Side-chain replacements in a nanobody designed against a methyltransferase

The target is methylated-DNA--protein-cysteine methyltransferase from Halodesulfurarchaeum formicicum.

Target sequence: MPGAGIYARKVASLDRFVQIGVANRRVISLSVPETPDPSAKADHEILDWIEGYLDGEYTDVTEIDVGLTVPTDQRAVLERVREIPYGEQFPLDRLVAHTPGLDPAEEADLETARTALAENPVPILIPDHRVTDSDGNAPPAIRRTLRRIEGLD

Starting nanobody, numbered sequentially along the chain: QVQLQESGGGLVQAGGSLRLSCAASERKFSLLPVGWFRQAPGREREFLAQISAFNDRTYYAESVKDRTTISRDNAKNTVYLEMNNLNADDTGIYFCAATRRSRATRPEEYLYWGQGTQVTVSS

The predicted pose of the binder on its target:
């Protein structure tokens, strides 16, 4: 399908590459490696968008579709994370309380949410940095930068 | 900075249709949601429709949703508004505008504006 493949671009503000996997006009993976996949292509309009987001020009991650192949309960958590507005944050128990099918009084459901965030296949576009009490799935320096951009720390 | 240019306005018979274009030369335009507004004489700008940049989502004002279509062609860096079954209340200046926010329906949420194109509906 058009646009399928791996794309990466060095982003000066992060001193890292942003690498995305794309299928069917959806982002299915995102990482911030020091060295990109050797087969990665440089140009993609979604990378242009991500650079604009990092510069404060774009704020709404829902403009970019993501594709998730994670377990159903983890998907529910990650879909709820995408609804947290730019510049806002939720503690983990509040995230679970707003996730259909999960109960923050159940420790197993809190653990499901922690696992979903830790194994988030698409950081930035699924903005786990907006959830407190969790480290998410990006290097700590990157998480701090994302939170600073949004005025969260 | 994105410079927007509307075209396709003019005189239209009641019951007819319009097809407006909103074009820009800057590639950044393809990364932004785009909306259409109209302004009747003496009235505030009224939201008509918005199209997302990437995910084909469209949003329409309830008053026009049954006869209005917004579309985009990123190869031509252009957004279109089609409206059918026009009547005198559709007379006004039609504006396209670009924003950073999905589902933006208020003019103050829009960053870049075209100059507008006049549509006049005659009986």
């Amino acid at each position: 399908m058009p646009g399928a493949g791996i794309y990466a671009r060095k982003v000066a503000s992060l001193d890292r590459f942003v690498q995305i996997g794309v299928a069917n006009r959806r982002v299915i993976s995102l990482s911030v490696p020091e060295t990109p996949d050797p087969s990665a292509k440089a140009d993609h309009e979604i990378l242009d968008w991500i650079e604009g987001y990092l510069d404060g020009e774009y704020t709404d991650v829902t403009e970019i579709d993501v594709g998730l192949t994670v377990p159903t309960d983890q998907r529910a958590v990650l879909e709820r994370v995408r609804e947290i507005p730019y510049g806002e944050q939720f503690p983990l128990d509040r995230l679970v309380a707003h996730t259909p099918g999960l109960d923050p009084a159940e420790e197993a459901d809190l653990e499901t949410a922690r696992t979903a965030l830790a194994e988030n296949p698409v950081p930035i576009l699924i903005p786990d940095h907006r959830v407190t009490d969790s480290d998410g799935n990006a290097p700590p320096a990157i998480r701090r930068t994302l939170r600073r951009i949004e005025g969260l720390d | 900075q994105v410079q927007l240019q509307e075209s396709g306005g003019g005189l239209v018979q009641a019951g007819g249709s319009l097809r407006l274009s909103c074009a820009a030369s800057e590639r950044k335009f393809s990364l932004l949601p785009v909306g259409w507004f109209r302004q009747a004489p003496g009235r505030e700008r009224e939201f008509l429709a918005q199209i997302s940049a990437f995910n084909d989502r469209t949003y329409y004002a309830e008053s026009v949703k049954d006869r209005t279509t917004i579309s985009r062609d990123n190869a031509k860096n252009t957004v279109y508004l089609e409206m059918n079954n026009l009547n005198a209340d559709d007379t006004g200046i039609y504006f396209c505008a670009a924003t950073r926010r999905s589902r933006a329906t208020r003019p103050e949420e829009y960053l870049y504006w075209g100059q507008g194109t006049q549509v006049t509906v005659s009986s």

All structures and outcomes described here are computed predictions, unverified by measurement.

With A53I in place, the first candidate is predicted to bind worse than the starting design. Ala53, in the binder's CDR2, hydrogen bonds through its backbone to target Glu63. With isoleucine, no reliable bound arrangement emerges, possibly because a branched side chain does not fit where the backbone comes so close. The starting sequence remains the working design.

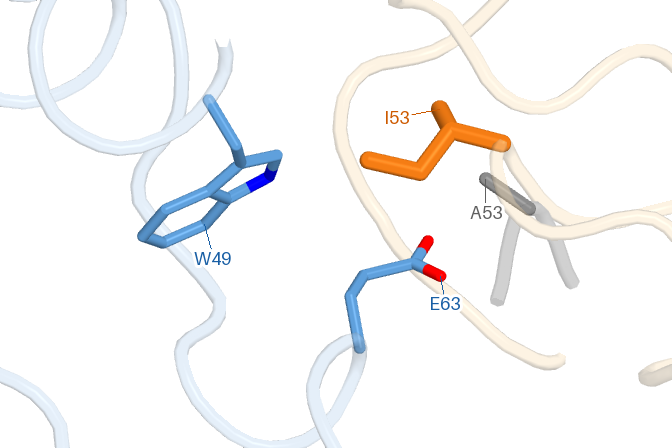
A53I beside target Trp49 and Glu63, with the old side chain in gray, the new one in orange and target residues in blue. Dashes in these pictures mark polar contacts in a single prediction; the discussion ignores those that don't recur across predictions.

With L31D, predicted binding goes down. Leu31 in CDR1 rests against target Asp48 and Tyr58, whereas the aspartate variant cannot be placed with confidence. A shorter, negative side chain probably gives up nonpolar contact with the ring and is repelled by Asp48. Leu31 stays.

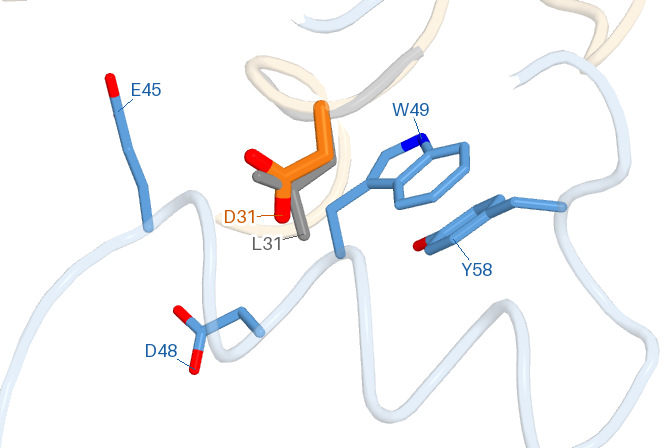
L31D laid onto the earlier design's pose, with target Glu45, Asp48, Trp49 and Tyr58.

N55Y is strongly favorable for predicted binding. Asn55 in CDR2 hydrogen bonds to the backbone of target Thr62. Tyrosine instead lies against target Met1, Arg25, Ile64 and Asp65 and hydrogen bonds to the backbones of Arg25 and Asp65, while binder Leu31 gains contact with target Trp49. A broad ring with a polar tip appears to suit these loops, which offer both packing surface and free backbone groups. N55Y enters the working design.

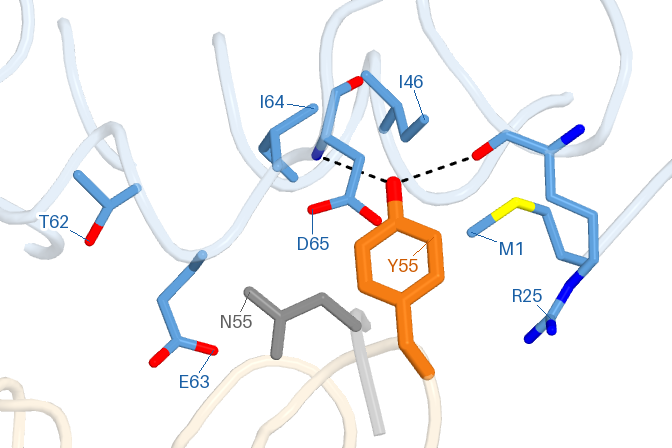
N55Y with target Met1, Arg25, Ile46, Thr62, Glu63, Ile64 and Asp65.

Here R100N is examined, and modelled binding is enhanced by it. Arg100 in CDR3 leans on target Glu57 and hydrogen bonds to its backbone. Asparagine keeps the bond without the packing, and binder Leu31 loses its contact with target Trp49. Arginine forms no salt bridge here, so its charge may be dispensable, but the contacts do not explain the gain. R100N is carried forward.

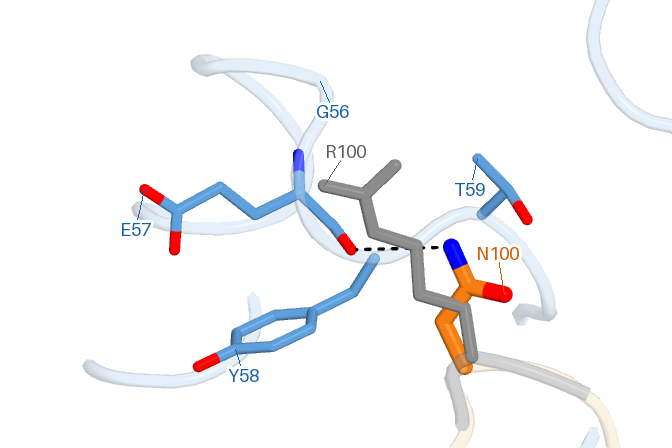
R100N with target Gly56, Glu57, Tyr58 and Thr59.

Carrying S52I+R57Q, the binder is expected to bind worse than the working design. In CDR2, Ser52 only grazes target Glu63, and isoleucine packs against it. Binder Arg57 has a salt bridge to target Asp65 and a hydrogen bond to the Thr62 backbone, both of which glutamine gives up for marginal contact with Glu63. Binder Ala53 and Ser102 also lose hydrogen bonds to Glu63, and binder Asn100 switches its bonding from target Glu57 to Thr59. The lost charge pair is a plausible cause, though the two effects cannot be separated. Neither replacement is kept.

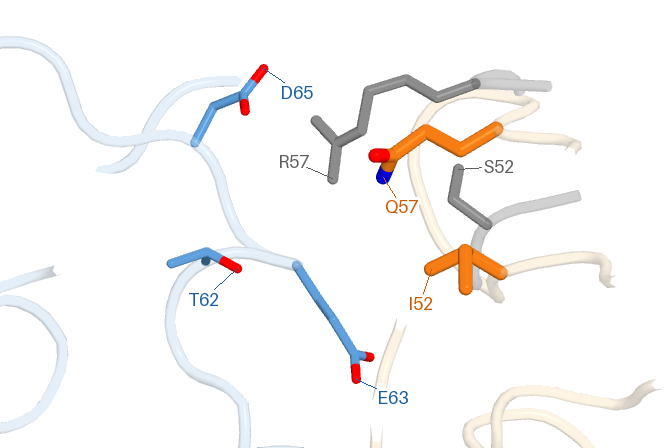
S52I+R57Q with target Thr62, Glu63 and Asp65.

With S102G, computed binding goes up. Ser102 in CDR3 hydrogen bonds to target Asp60 and Glu63, while glycine bonds only to Asp60, through its backbone. Binder Ala53 and Phe54 also lose their contacts with Glu63. These losses do not account for an improvement, although glycine may let the loop adopt a less strained shape. S102G joins the working design.

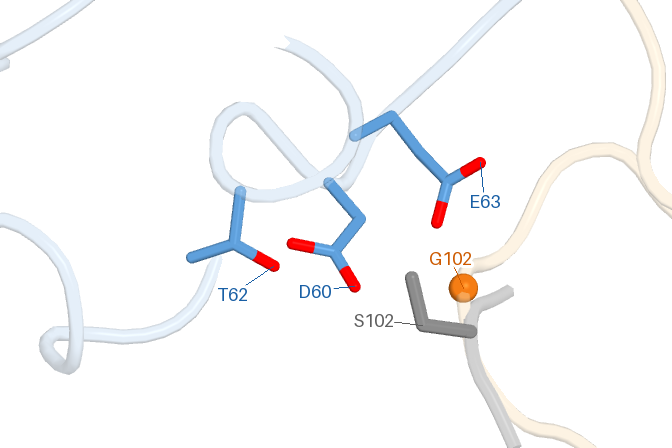
S102G with target Asp60, Thr62 and Glu63.

L31K is unfavorable for predicted binding. Lysine keeps leucine's contact with target Tyr58 and trades Asp48 for Glu45, without forming a salt bridge. Elsewhere, binder Pro33 and Ala53 regain contact with target Glu63, and binder Asn100 shifts its hydrogen bonding from target Glu57 to Thr59. Since both aspartate and lysine fare worse, this position seems to need a nonpolar side chain despite its acidic neighbors. Leu31 is retained.

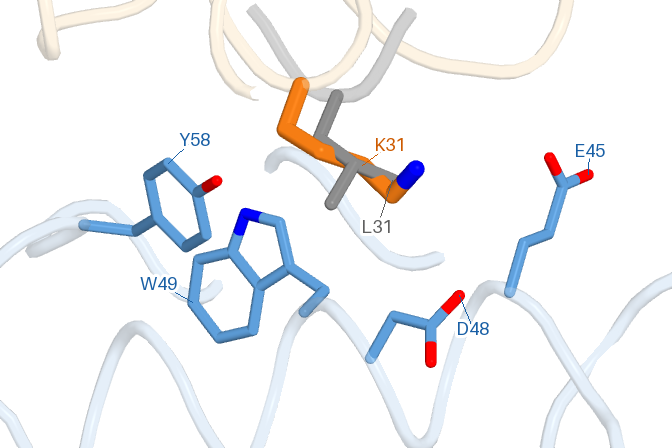
L31K with target Glu45, Asp48, Trp49 and Tyr58.

The next candidate carries L32I, and modelled binding is essentially unaffected. Both isomers sit against target Tyr58 from CDR1, suggesting that this nonpolar contact tolerates a change in branching. The working design keeps Leu32.

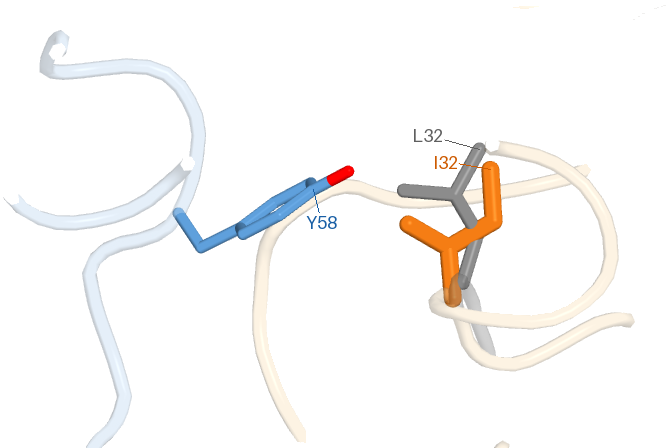
L32I with target Tyr58.

With S30R+L111D in place, the binder is predicted to bind better. Ser30 in CDR1 has no lasting contact with the target, and arginine only brushes target Glu45. Position 111 in CDR3 has no persistent contact as either residue. Binder Leu31 gains packing against Glu45, while binder Asn100 exchanges its hydrogen bond to target Glu57 for packing. A positive charge near an acidic helix may help, but the contacts give no clear explanation and neither replacement can be credited alone. Both are carried forward.

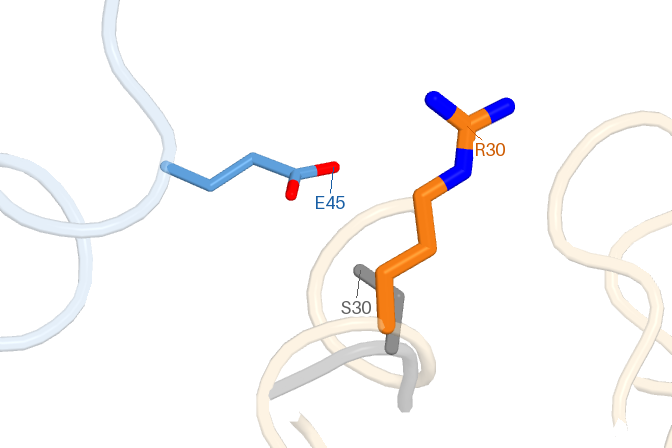
S30R with target Glu45.

With N100M, predicted binding stays about where it is. Asn100 now lies against target Glu57 and Tyr58, and methionine does the same. The position appears to accept either uncharged side chain, with no evident reward for more nonpolar surface. Asn100 stays.

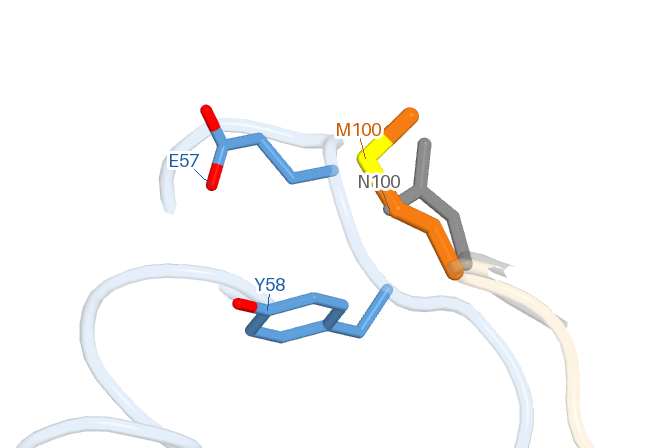
N100M with target Glu57 and Tyr58.

L31W+N100I is unfavorable for computed binding. Tryptophan keeps leucine's contacts with target Glu45, Asp48 and Tyr58 and adds Trp49. Isoleucine keeps the packing against target Glu57 and Tyr58, and its backbone hydrogen bonds to Thr59. Binder Pro33 and Ala53 gain contacts with target Glu63, as does binder Gly102 with target Asp60, but binder Lys28 leaves Tyr58. The added contacts thus bring no benefit. Bulk or branching may force a poorer fit, though the responsible replacement is not isolated. Neither is adopted.

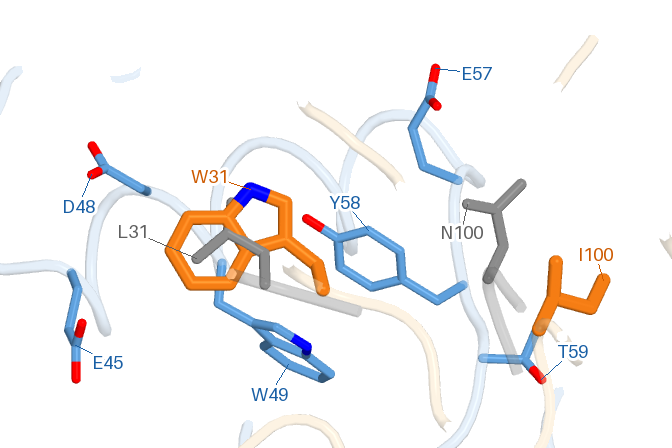
L31W+N100I with target Glu45, Asp48, Trp49, Glu57, Tyr58 and Thr59.

Here P33A is examined, and predicted binding is diminished by it. Pro33 in CDR1 makes only glancing contact with target Glu63, and alanine makes none that persists. The larger losses lie elsewhere: binder Lys28 and Leu32 come away from target Tyr58, and binder Arg57 loses its bond to the target's Thr62 backbone. Proline's rigid ring may hold the loop in a shape that positions other residues. Pro33 is retained.

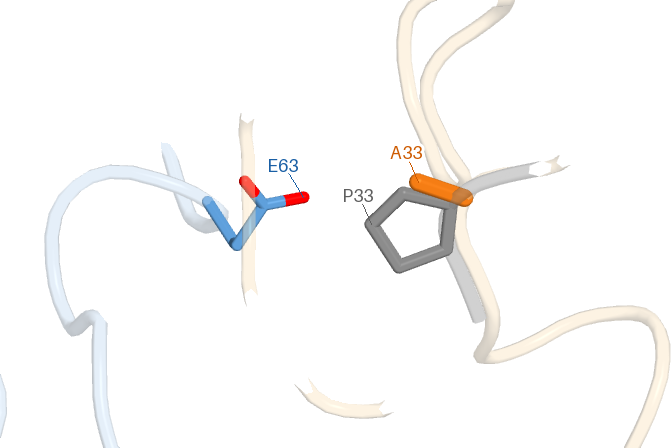
P33A with target Glu63.

Carrying Y55L, the binder is expected to bind worse. Of tyrosine's partners on the target, Met1, Arg25, Ile64 and Asp65, leucine touches only Asp65, and the hydrogen bonds disappear. Binder Arg57 also loses its salt bridge. New contacts from binder Arg30 to target Glu45, and from binder Phe54 to target Arg25 and Ile46, do not compensate. Together with the asparagine result, this suggests that the site favors tyrosine's combination of reach, ring and hydroxyl over polarity or hydrophobicity alone. Tyr55 stays.

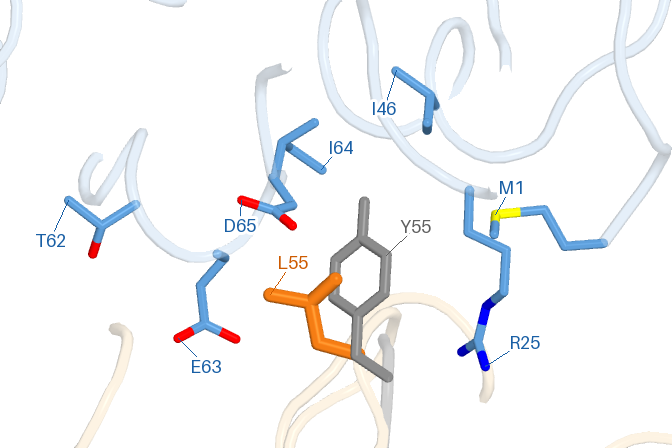
Y55L with target Met1, Arg25, Ile46, Thr62, Glu63, Ile64 and Asp65.

With F54N, modelled binding goes down sharply. Phe54 in CDR2 nestles among target Met1, Glu45, Trp49 and Ile64, and the asparagine variant finds no dependable placement. A small polar amide presumably cannot cover this largely nonpolar patch as the ring does. Phe54 is kept.

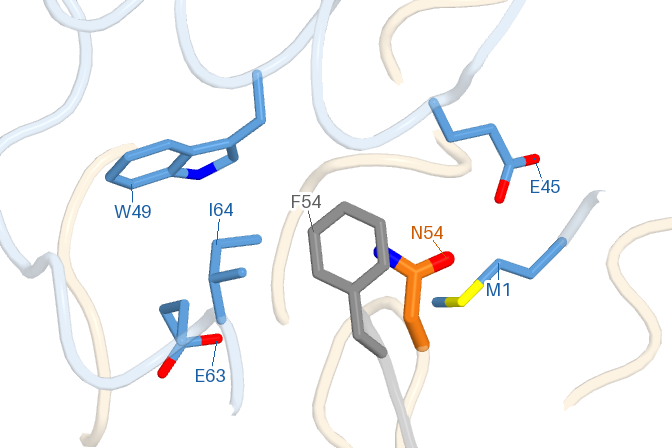
F54N laid onto the earlier design's pose, with target Met1, Glu45, Trp49, Glu63 and Ile64.

R30M+S52Y is strongly unfavorable for predicted binding. Methionine loses arginine's faint contact with target Glu45, while tyrosine presses against target Glu63, which serine scarcely reaches. Binder Pro33 gains contact with Glu63 and binder Asn100 hydrogen bonds to target Thr59. However, binder Lys28 loses both its salt bridge to target Glu57 and its packing against Tyr58, and binder Leu31 leaves Glu45. Both candidates that enlarge residue 52 fare worse, which hints that bulk there displaces the binder, but each carries a second replacement. The pair is not adopted.

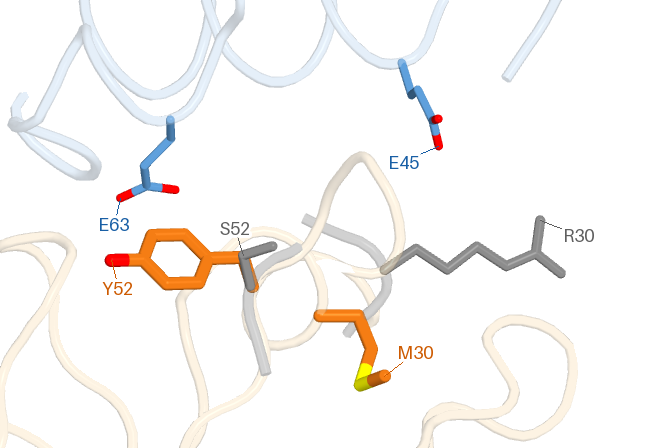
R30M+S52Y with target Glu45 and Glu63.

The best design overall carries S30R+N55Y+R100N+S102G+L111D. It is predicted to bind far better than the starting nanobody, and its interface is modelled with confidence.

Final sequence: QVQLQESGGGLVQAGGSLRLSCAASERKFRLLPVGWFRQAPGREREFLAQISAFYDRTYYAESVKDRTTISRDNAKNTVYLEMNNLNADDTGIYFCAATNRGRATRPEEYDYWGQGTQVTVSS

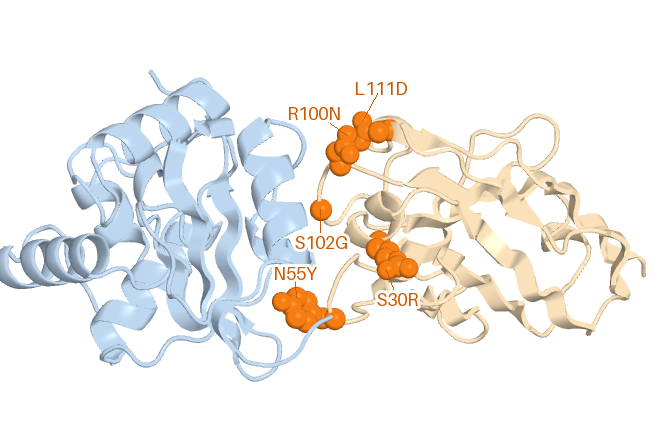
The whole final complex, with the target in pale blue, the binder in pale orange and side chains that differ from the start as orange spheres.

Against this target, the predictions favor an aromatic pair in the binder's CDR2: Phe54 on the patch formed by target Met1, Glu45, Trp49 and Ile64, and Tyr55 both packing and hydrogen bonding to the target backbone at Arg25 and Asp65. In CDR1 they favor medium-sized nonpolar side chains against target Tyr58, with leucine at 31 and leucine or isoleucine at 32, followed by proline at 33. Positive side chains at binder Lys28 and Arg57 pair with target Glu57 and Asp65, although neither is tested alone. In CDR3, uncharged asparagine or methionine suits position 100 and glycine suits 102, while binder Arg30 and Asp111 are supported only as a pair. The predictions disfavor either charge at binder position 31, isoleucine at 53, loss of the rings at 33, 54 or 55 and, less certainly, bulk at 52.